# Side-chain replacements in a minibinder against a HicB family antitoxin

The target is the HicB family antitoxin of a toxin-antitoxin system from Pseudomonadota.

Target sequence: MSSMNYKGYTARIEFDEGDGIFWGKVLGLPATTSISFEGDTVAKLTRDFHNAVDFYITDCAQSGKEPLKPASGKLMLRVGPEVHSAALIAAQAHGVSLNQWAAKVLQEAALV

Starting binder sequence: REAKVRATLQRLARKLVRIMEAMEEEYSEEEMYSYFSFQIRRLLNAGEIDEDEFEGMMRILEERGARHVLALQ

Structure prediction before any mutation:
Amino acid sequence: MSSMNYKGYTARIEFDEGDGIFWGKVLGLPATTSISFEGDTVAKLTRDFHNAVDFYITDCAQSGKEPLKPASGKLMLRVGPEVHSAALIAAQAHGVSLNQWAAKVLQEAALV
Amino acid sequence: REAKVRATLQRLARKLVRIMEAMEEEYSEEEMYSYFSFQIRRLLNAGEIDEDEFEGMMRILEERGARHVLALQ
């Protein structure tokens, strides 16, 4: 699997032998956001990728929306001291780090 | 004009099928809608379709649904 990067967006690149064309799809965005592009040469593919991402960003700005970006897997949270203490205790009780505990909790709450 | 609207939607639907097959994923109505909407808006922005053609494509998408448009391929 080949990939490309532009302005923080990562896309999977495929070649369609039947149509003789390269195509790409940006990864890591929710179902409400679909960005794809194509080109019959690497240069044209790259140009269409940049154009698609630039269009998405401009379209968001014109709609008053913040463009979504693929998540890095890093998350910084500010919680109150009471919540922080309780989470540390819970993680220790499960024998895992705070990060591991929080990642599991977030997964269960978000991916239902 | 109507022929171009239909032909354009059919072309977009064929491309979506290709993506779905490569990704080995079933797309929801919401994700299919997002794909068609994005591509149609890009075509308008690039001047490849006019406003009447854009409205016709969006009307079909909104009234018949993305799964219907996918079936046009």
């Amino acid at each position: 699997m080949s990939s490309m990067n532009y302005k923080g967006y990562t896309a999977r690149i495929e070649f369609d032998e039947g149509d003789g064309i390269f195509w790409g799809k940006v990864l890591g965005l929710p179902a409400t956001t679909s960005i794809s592009f194509e080109g019959d040469t690497v240069a044209k593919l790259t140009r269409d990728f940049h154009n698609a991402v630039d269009f998405y960003i401009t379209d968001c700005a014109q709609s008053g929306k913040e463009p979504l970006k693929p998540a890095s897997g890093k998350l910084m949270l500010r919680v109150g001291p009471e919540v922080h203490s309780a989470a540390l205790i819970a993680a220790q009780a499960h024998g895992v780090s705070l990060n591991q505990w929080a990642a599991k909790v977030l997964q269960e709450a978000a991916l239902v | 004009r109507e022929a171009k609207v239909r032909a354009t939607l059919q072309r977009l639907a064929r491309k979506l099928v290709r993506i779905m097959e490569a990704m080995e994923e079933e797309y929801s109505e919401e994700e299919m809608y997002s794909y068609f909407s994005f591509q149609i808006r890009r075509l308008l922005n690039a001047g490849e379709i006019d406003e009447d053609e854009f409205e016709g494509m969006m009307r079909i998408l909104e009234e018949r649904g993305a799964r219907h448009v996918l079936a046009l391929q």

All structures here are computer models, and every effect on binding is predicted from them rather than measured.

## Mutant 1: Q39E

With Q39E, predicted binding improves. Gln39, in the binder's second helix, hydrogen bonds to both the backbone and the side chain of target Ser36. Glutamate is similar in size but negatively charged, and it only grazes that serine.

Elsewhere, binder Arg11 takes over from Lys15 in a salt bridge with target Glu38, and binder Ile19 settles against target Lys25. Binder Glu30 loses contact with target Thr32, and binder Glu31 loses its salt bridge to Lys25. This mixed exchange offers no clear explanation for the gain. Q39E is carried forward into the parent sequence, the best design so far, against which the next mutant is judged.

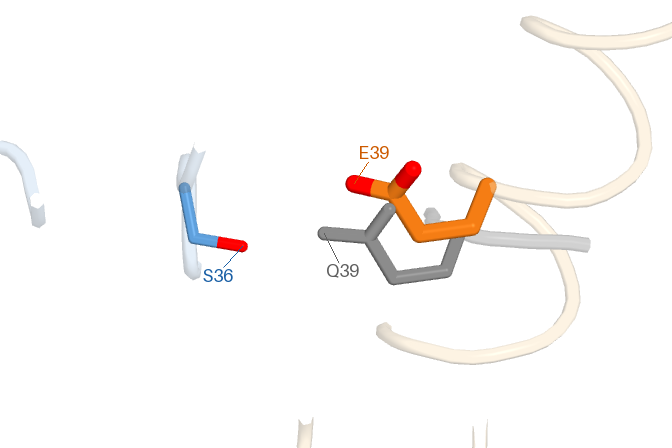
Q39E beside target Ser36, with the old side chain in gray, the new one in orange and the target residue in blue. The close-ups each come from a single predicted structure, whose polar contacts are dashed; the discussion ignores those that don't recur across predictions.

## Mutant 2: N45S

The replacement modeled here is N45S, and it appears to leave binding about the same. Binder Asn45, in the second helix, rests against target Phe55, and the smaller serine does too. The contact therefore seems not to need the amide group. The parent sequence keeps Asn45.

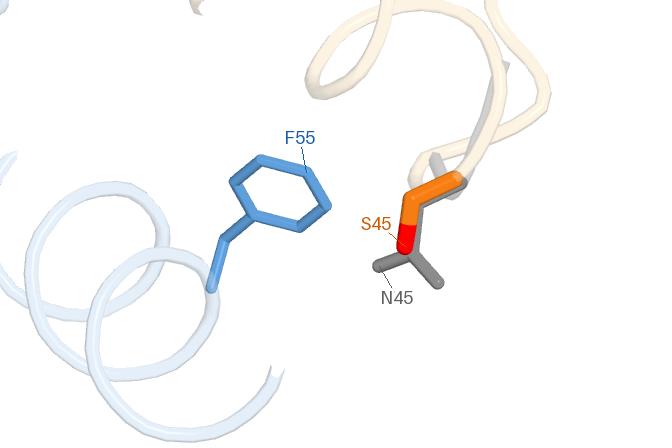
N45S next to target Phe55.

## Mutant 3: R42I

Under R42I, binding to the target is predicted to be far worse. Arg42, in the binder's second helix, forms a salt bridge with target Asp48, hydrogen bonds to Asn51, and lies against Ala52 and Phe55. Isoleucine keeps only the nonpolar contacts.

Binder Glu39 gains a hydrogen bond to target Ser36, which evidently does not compensate. Arginine probably suits this site because it combines a long hydrocarbon stem for packing with a charged tip for polar partners. The replacement is dropped.

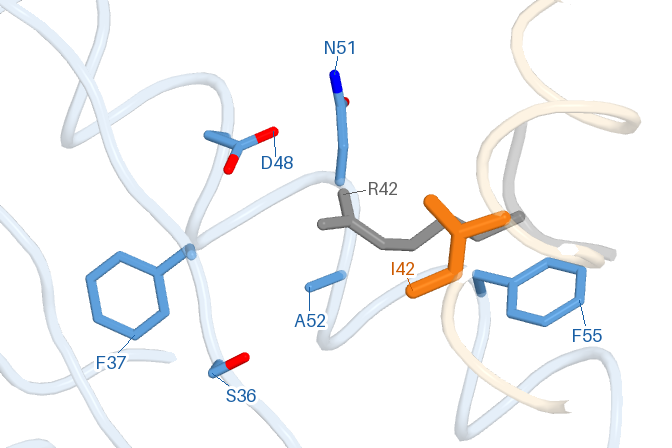
R42I among target Ser36, Phe37, Asp48, Asn51, Ala52 and Phe55.

## Mutant 4: E39N

The prediction for E39N against this target is unfavorable. Asparagine is shorter than glutamate and neutral, but both only brush target Ser36. The salt bridge with target Glu38 passes from binder Arg11 back to Lys15, binder Phe38 gains contact with target Ile35, and binder Arg42 adds a hydrogen bond to the backbone of target Asp48. These contacts do not account for the decline. Glu39 stays.

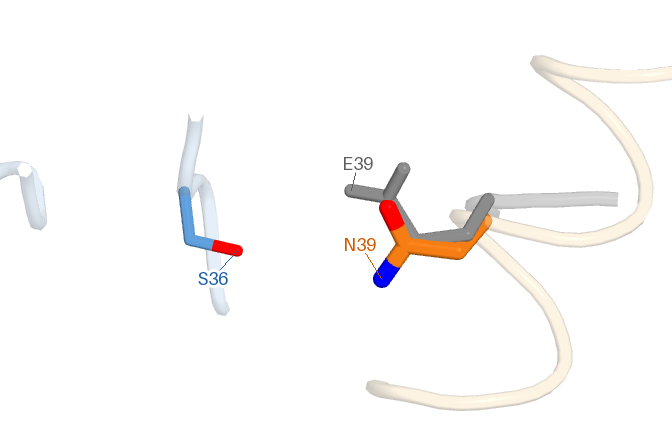
E39N beside target Ser36.

## Mutant 5: F38A

The binder bearing F38A is expected to engage the target less tightly than the parent sequence does. Phe38 projects from the binder's second helix onto the aromatic side chains of target Phe55 and Tyr56. Alanine's methyl group scarcely reaches Phe55 and loses Tyr56 altogether. The likely cost is hydrophobic surface left uncovered, and Phe38 is retained.

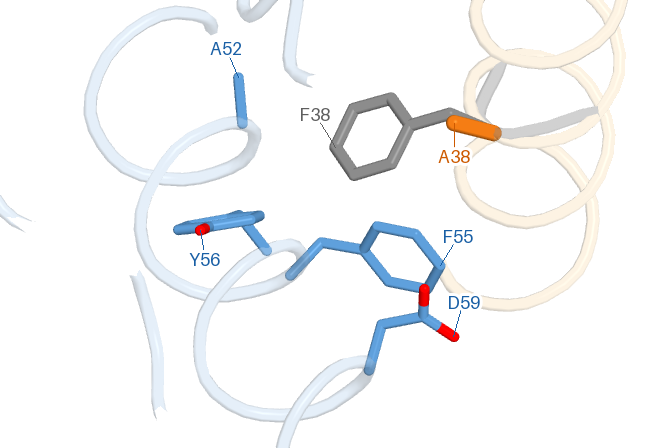
F38A with target Ala52, Phe55, Tyr56 and Asp59.

## Mutant 6: E31T

With E31T, computed binding holds roughly steady. Binder Glu31, early in the second helix, leans on Ala31 and Thr32 in a target loop. Threonine preserves both contacts, although binder Ser34 no longer rests on Thr32. Glu31 has no salt bridge to the target in this parent sequence, which may be why its charge is dispensable. The replacement is not adopted.

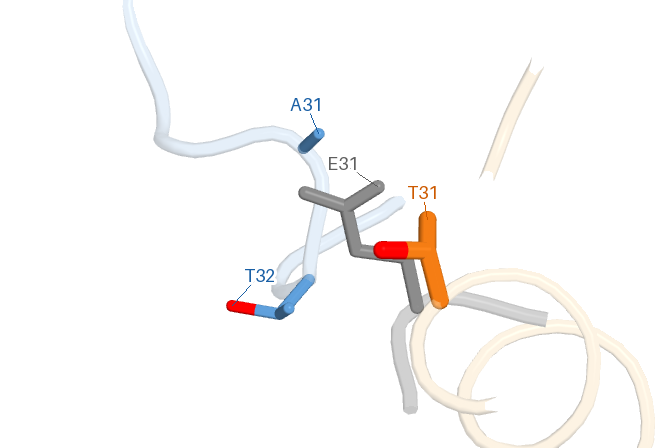
E31T against target Ala31 and Thr32.

## Mutant 7: R42Y

In this case the model carries R42Y, which appears to impair binding. Tyrosine covers target Ala52 and Phe55 as arginine does. However, the salt bridge to target Asp48 becomes a hydrogen bond, and the hydrogen bond to Asn51 becomes simple packing. Elsewhere, binder Glu30 meets target Thr32, and binder Glu39 hydrogen bonds to target Ser36.

A neutral hydroxyl seems to be only a partial substitute for a positive charge beside the aspartate. Arg42 remains.

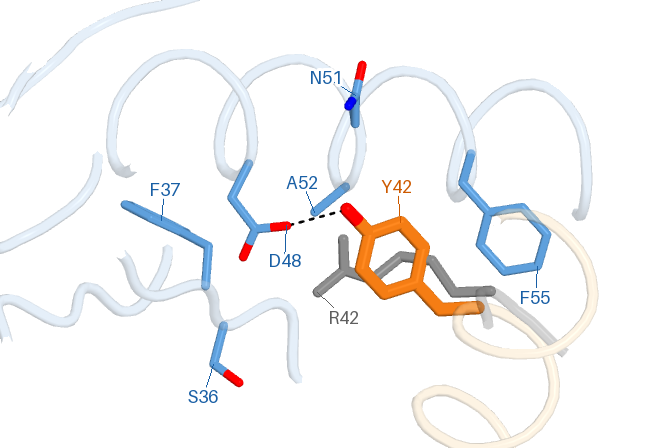
R42Y at the site containing target Asp48, Asn51, Ala52 and Phe55.

## Mutant 8: R42E

Under R42E, predicted binding is much worse. The mutant cannot be placed on the target with confidence, so its contacts are unknown. The replacement puts a negative charge where binder Arg42 pairs with target Asp48, and a reasonable inference is that attraction gives way to repulsion. The parent sequence is unchanged.

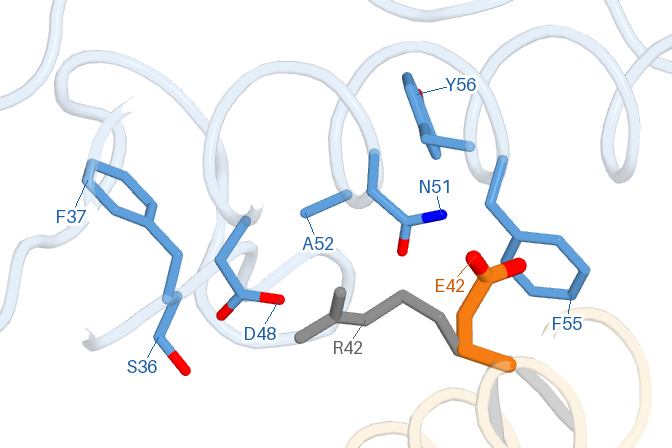
R42E superimposed on the parent sequence's pose, near target Asp48, Asn51, Ala52, Phe55 and Tyr56.

## Mutant 9: R41K

For R41K, the computed effect on binding is unfavorable. Arg41, in the binder's second helix, lies against target Phe55 and forms a salt bridge with target Asp59. Lysine keeps the packing but loses the salt bridge, despite carrying the same charge.

Arginine reaches slightly farther, and its flat guanidinium group offers more ways to hydrogen bond to a carboxylate. That geometry probably matters here, so even a conservative replacement can have a cost. Arg41 is kept.

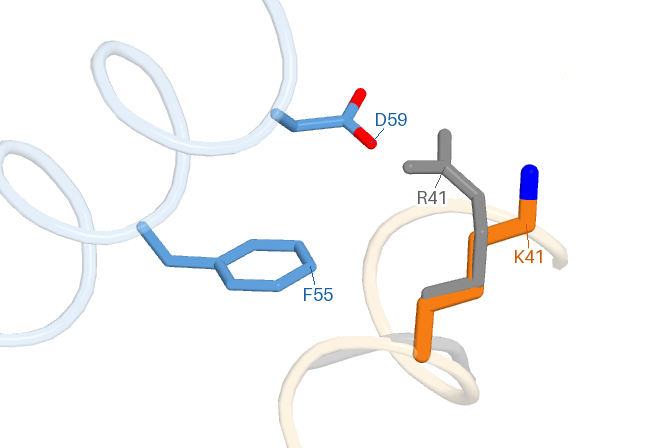
R41K with target Phe55 and Asp59.

## Mutant 10: R1S

The binder bearing R1S is predicted to engage the target more tightly than the parent sequence does. Position 1 lies in a loop at the binder's amino terminus, where neither arginine nor serine makes a lasting contact with the target. The replacement removes a long, positively charged side chain, but the contacts do not explain the benefit. Ser1 joins Glu39 in the parent sequence.

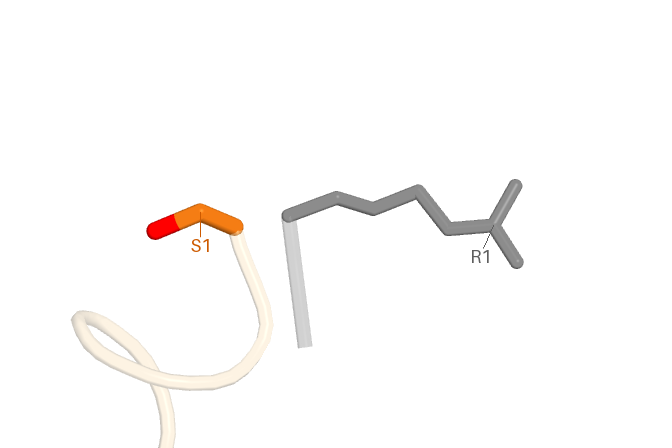
R1S, with no target residue near enough to be shown.

## Mutant 11: R42N

With R42N, modeled binding weakens sharply. In the current parent sequence, binder Arg42 hydrogen bonds to the backbone of target Ser36, in addition to its contacts with Asp48, Asn51, Ala52 and Phe55. Asparagine retains only the contact with Phe55. Its amide can form hydrogen bonds in principle, but it is uncharged and apparently too close to the binder's backbone to reach these partners. The replacement is discarded.

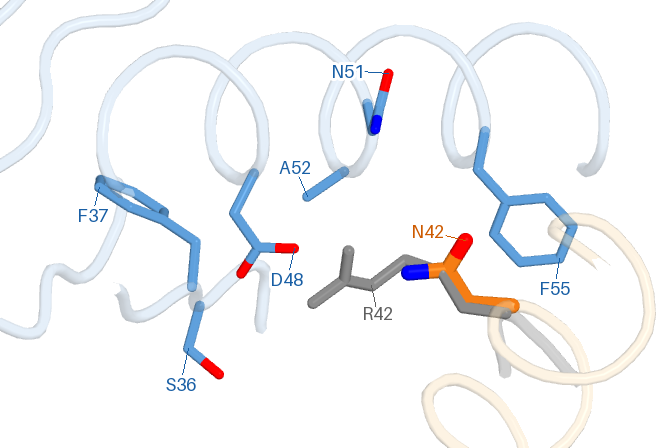
R42N among target Ser36, Phe37, Asp48, Asn51, Ala52 and Phe55.

## Mutant 12: R42M

What is modeled here is R42M, and it appears to impair binding to the target. Methionine preserves the packing against target Ala52 and Phe55 but gives up arginine's polar links to Ser36, Asp48 and Asn51.

Its penalty is milder than that of isoleucine, which touches the same residues. A long, flexible chain may imitate arginine's stem better, and methionine generally suits helices better than a beta-branched residue does. Arg42 stays in place.

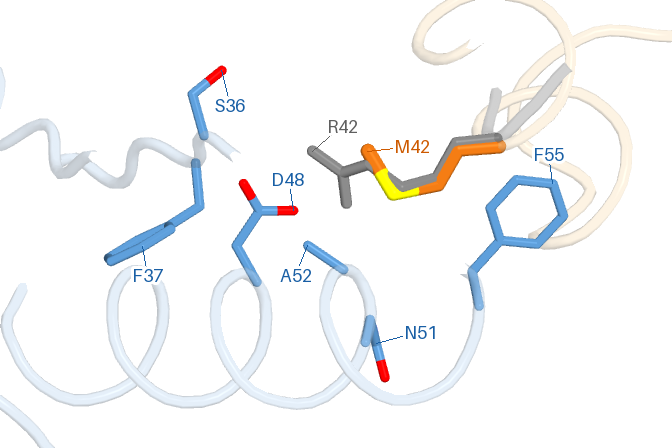
R42M facing target Ser36, Asp48, Asn51, Ala52 and Phe55.

## Mutant 13: E39N in the Ser1 background

Under E39N, now made alongside Ser1, predicted binding is again worse. Here binder Glu39 hydrogen bonds to target Ser36, whereas asparagine makes only glancing contact. Binder Lys15 again replaces Arg11 in pairing with target Glu38. Target Thr32 gains packing from binder Glu30 and a hydrogen bond to its backbone from binder Ser34.

The lost bond to Ser36 is unlikely to be the whole explanation, because mutant 4 declines without having that bond to lose. Glu39 is retained.

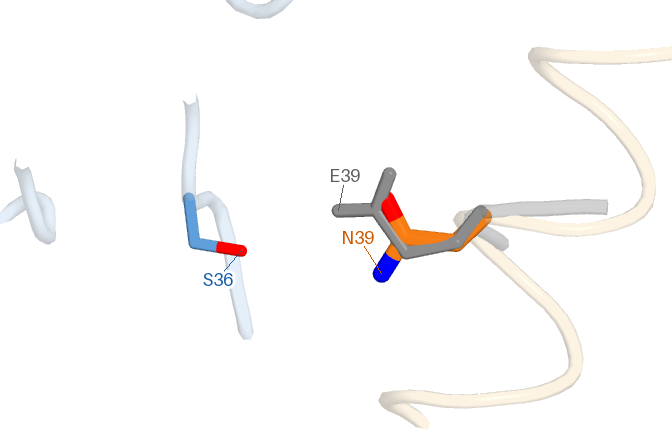
E39N in the Ser1 background, next to target Ser36.

## Mutant 14: M23F

Against this target, M23F is predicted to be favorable. Met23, in the binder's first helix, touches only target Lys25. Phenylalanine keeps that contact and also reaches target Arg12 and Leu27. Along the same helix, binder Lys15 now rests on target Ser36 and hydrogen bonds to its backbone.

Although arginine and lysine have charged tips, their stems are nonpolar. Together with leucine, they plausibly make a good surface for an aromatic ring. Phe23 enters the parent sequence with Ser1 and Glu39.

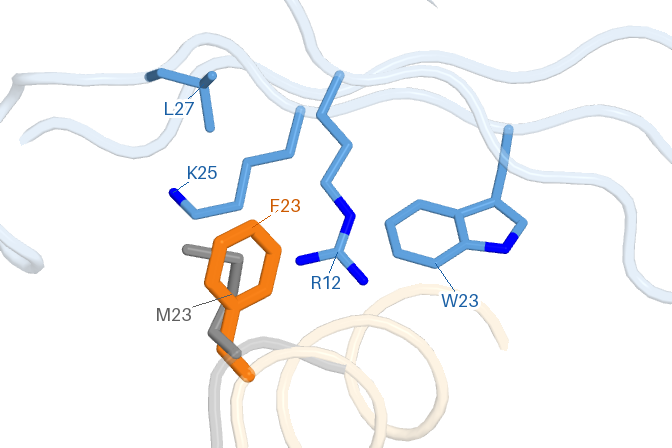
M23F with target Arg12, Trp23, Lys25 and Leu27.

## Mutant 15: F38Y

The binder bearing F38Y is computed to hold the target less tightly than the parent sequence does. Tyrosine still lies against target Phe55, but it trades packing on Tyr56 for a hydrogen bond to that residue's backbone. Binder Glu48 also comes close to the like-charged target Asp48, binder Glu31 leaves target Ala31, and binder Arg11 gains packing with target Glu38.

The new hydrogen bond may not repay the cost of taking a hydroxyl out of water and disturbing the fit. As with alanine, the decline accompanies lost packing against Tyr56. Phe38 is kept.

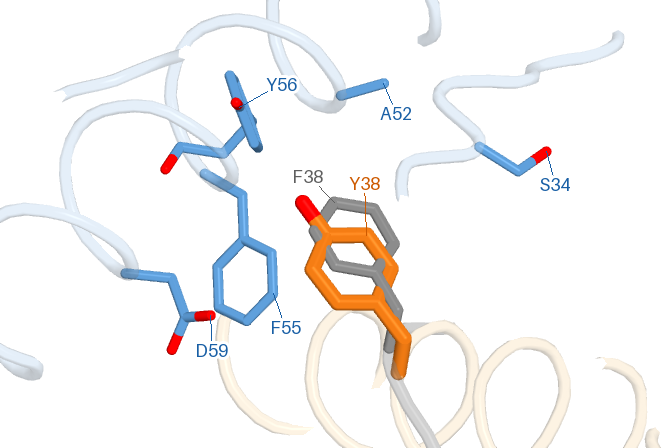
F38Y near target Ser34, Ala52, Phe55, Tyr56 and Asp59.

## Mutant 16: K15V

With K15V, binding is expected to weaken. Lys15 extends from the binder's first helix to a target strand, lying along Ser36 and Glu38 and hydrogen bonding to both the backbone and side chain of Ser36. Valine hardly reaches either residue. Its short side chain has no hydrogen bond donor, which probably explains the loss. The parent sequence keeps Lys15.

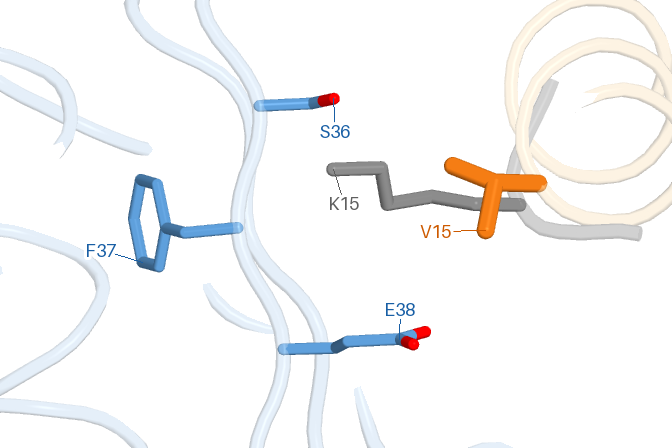
K15V opposite target Ser36, Phe37 and Glu38.

## Mutant 17: F23Q

This model carries F23Q, which appears to impair binding. Binder Phe23 spans target Arg12, Lys25 and Leu27, while glutamine contacts only Lys25, as methionine does. A slender, polar side chain seems unable to cover the patch as the ring can. The replacement is not carried forward.

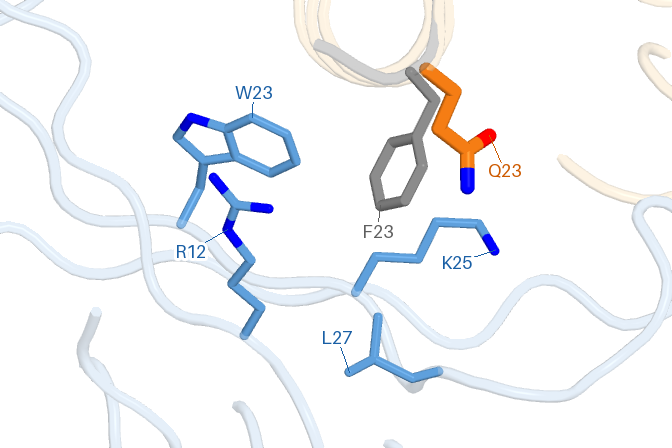
F23Q beside target Arg12, Trp23, Lys25 and Leu27.

## Mutant 18: F23W

Under F23W, computed binding to the target is worse. Tryptophan contacts target Arg12, Lys25 and Leu27 just as phenylalanine does, but binder Lys15 loses its hydrogen bond to the backbone of target Ser36. The bulkier ring may alter how the first helix sits without finding any new partner. Taken with methionine and glutamine, this suggests a preference for a ring of moderate size. Phe23 remains.

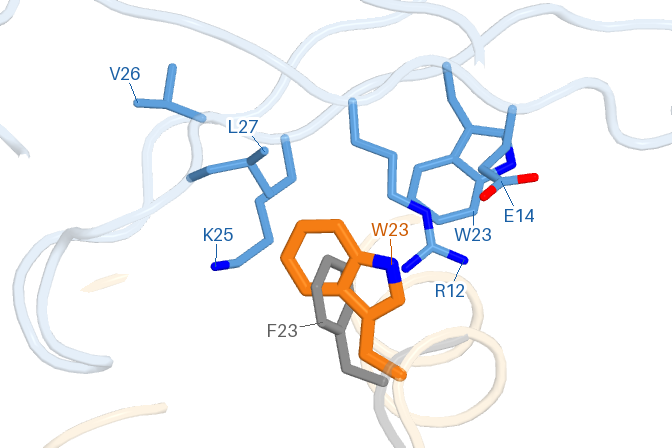
F23W with target Arg12, Glu14, Trp23, Lys25, Val26 and Leu27.

## Mutant 19: E39S

The prediction for E39S is strongly unfavorable. Binder Glu39 only skims target Ser36 in this parent sequence, and serine has no consistent target contact. Binder Arg14 loses its salt bridge to target Asp19, and binder Lys15 exchanges its hydrogen bonds with Ser36 for a salt bridge to target Glu38. Binder Phe38 gains contact with target Ile35.

The slight direct contact cannot explain so large an effect. Lys15 pairs with target Glu38 in the glutamine, asparagine and serine variants alike, so Glu39 may act indirectly by influencing where its neighbors lie. It is retained.

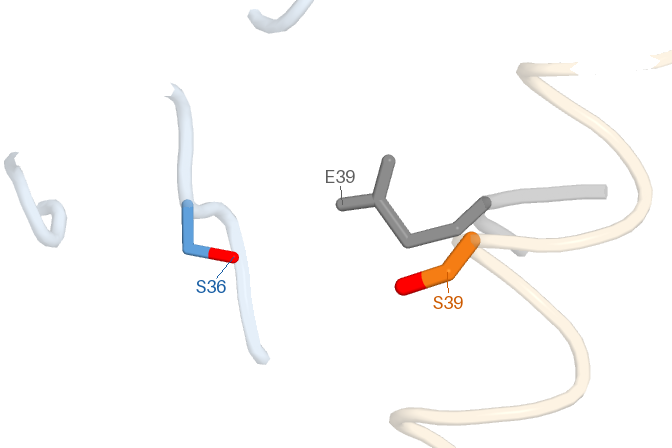
E39S near target Ser36.

## The design with R1S, M23F and Q39E

The best design overall is mutant 14, which carries R1S, M23F and Q39E. It is predicted to bind far better than the starting binder, and its interface is modeled with confidence.

Final binder sequence: SEAKVRATLQRLARKLVRIMEAFEEEYSEEEMYSYFSFEIRRLLNAGEIDEDEFEGMMRILEERGARHVLALQ

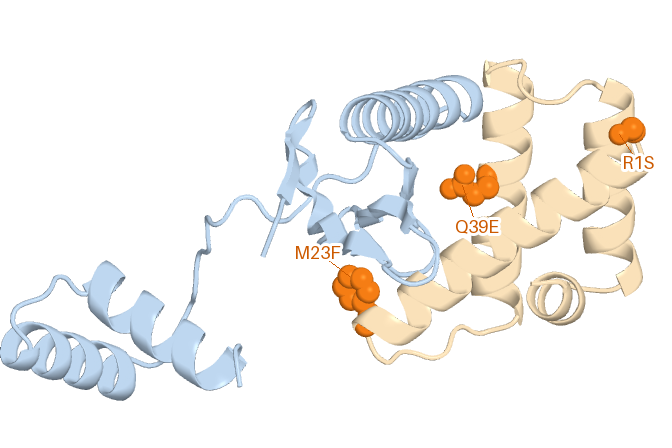
The whole final complex, with the target in pale blue, the binder in pale orange and the side chains that differ from the start as orange spheres.

## What this target wants from a binder

On the binder's second helix, the predictions favor arginine at position 42, where it pairs with target Asp48, hydrogen bonds to Asn51 and Ser36, and covers Ala52 and Phe55. They also favor arginine at 41 to reach target Asp59, and phenylalanine at 38 against target Phe55 and Tyr56. Glutamate is preferred at 39 despite having little direct contact.

On the first helix, they favor lysine at 15 for hydrogen bonds to target Ser36, and phenylalanine at 23 across target Arg12, Lys25 and Leu27. Binder Arg11, Arg14 and Arg18 meet the target's acidic Asp16, Asp19 and Glu38, while binder Arg18, Ile19 and Ala22 cover target Trp23, although no mutant tests these positions. Away from the interface, serine is preferred to arginine at position 1. Threonine at 31 and serine at 45 are tolerated.

The predictions argue most strongly against isoleucine, asparagine or glutamate at binder position 42 and serine at 39. They also disfavor tyrosine or methionine at 42, asparagine at 39, alanine at 38, valine at 15 and glutamine at 23. Even close relatives of the preferred residues, namely lysine at 41, tyrosine at 38 and tryptophan at 23, are expected to weaken binding.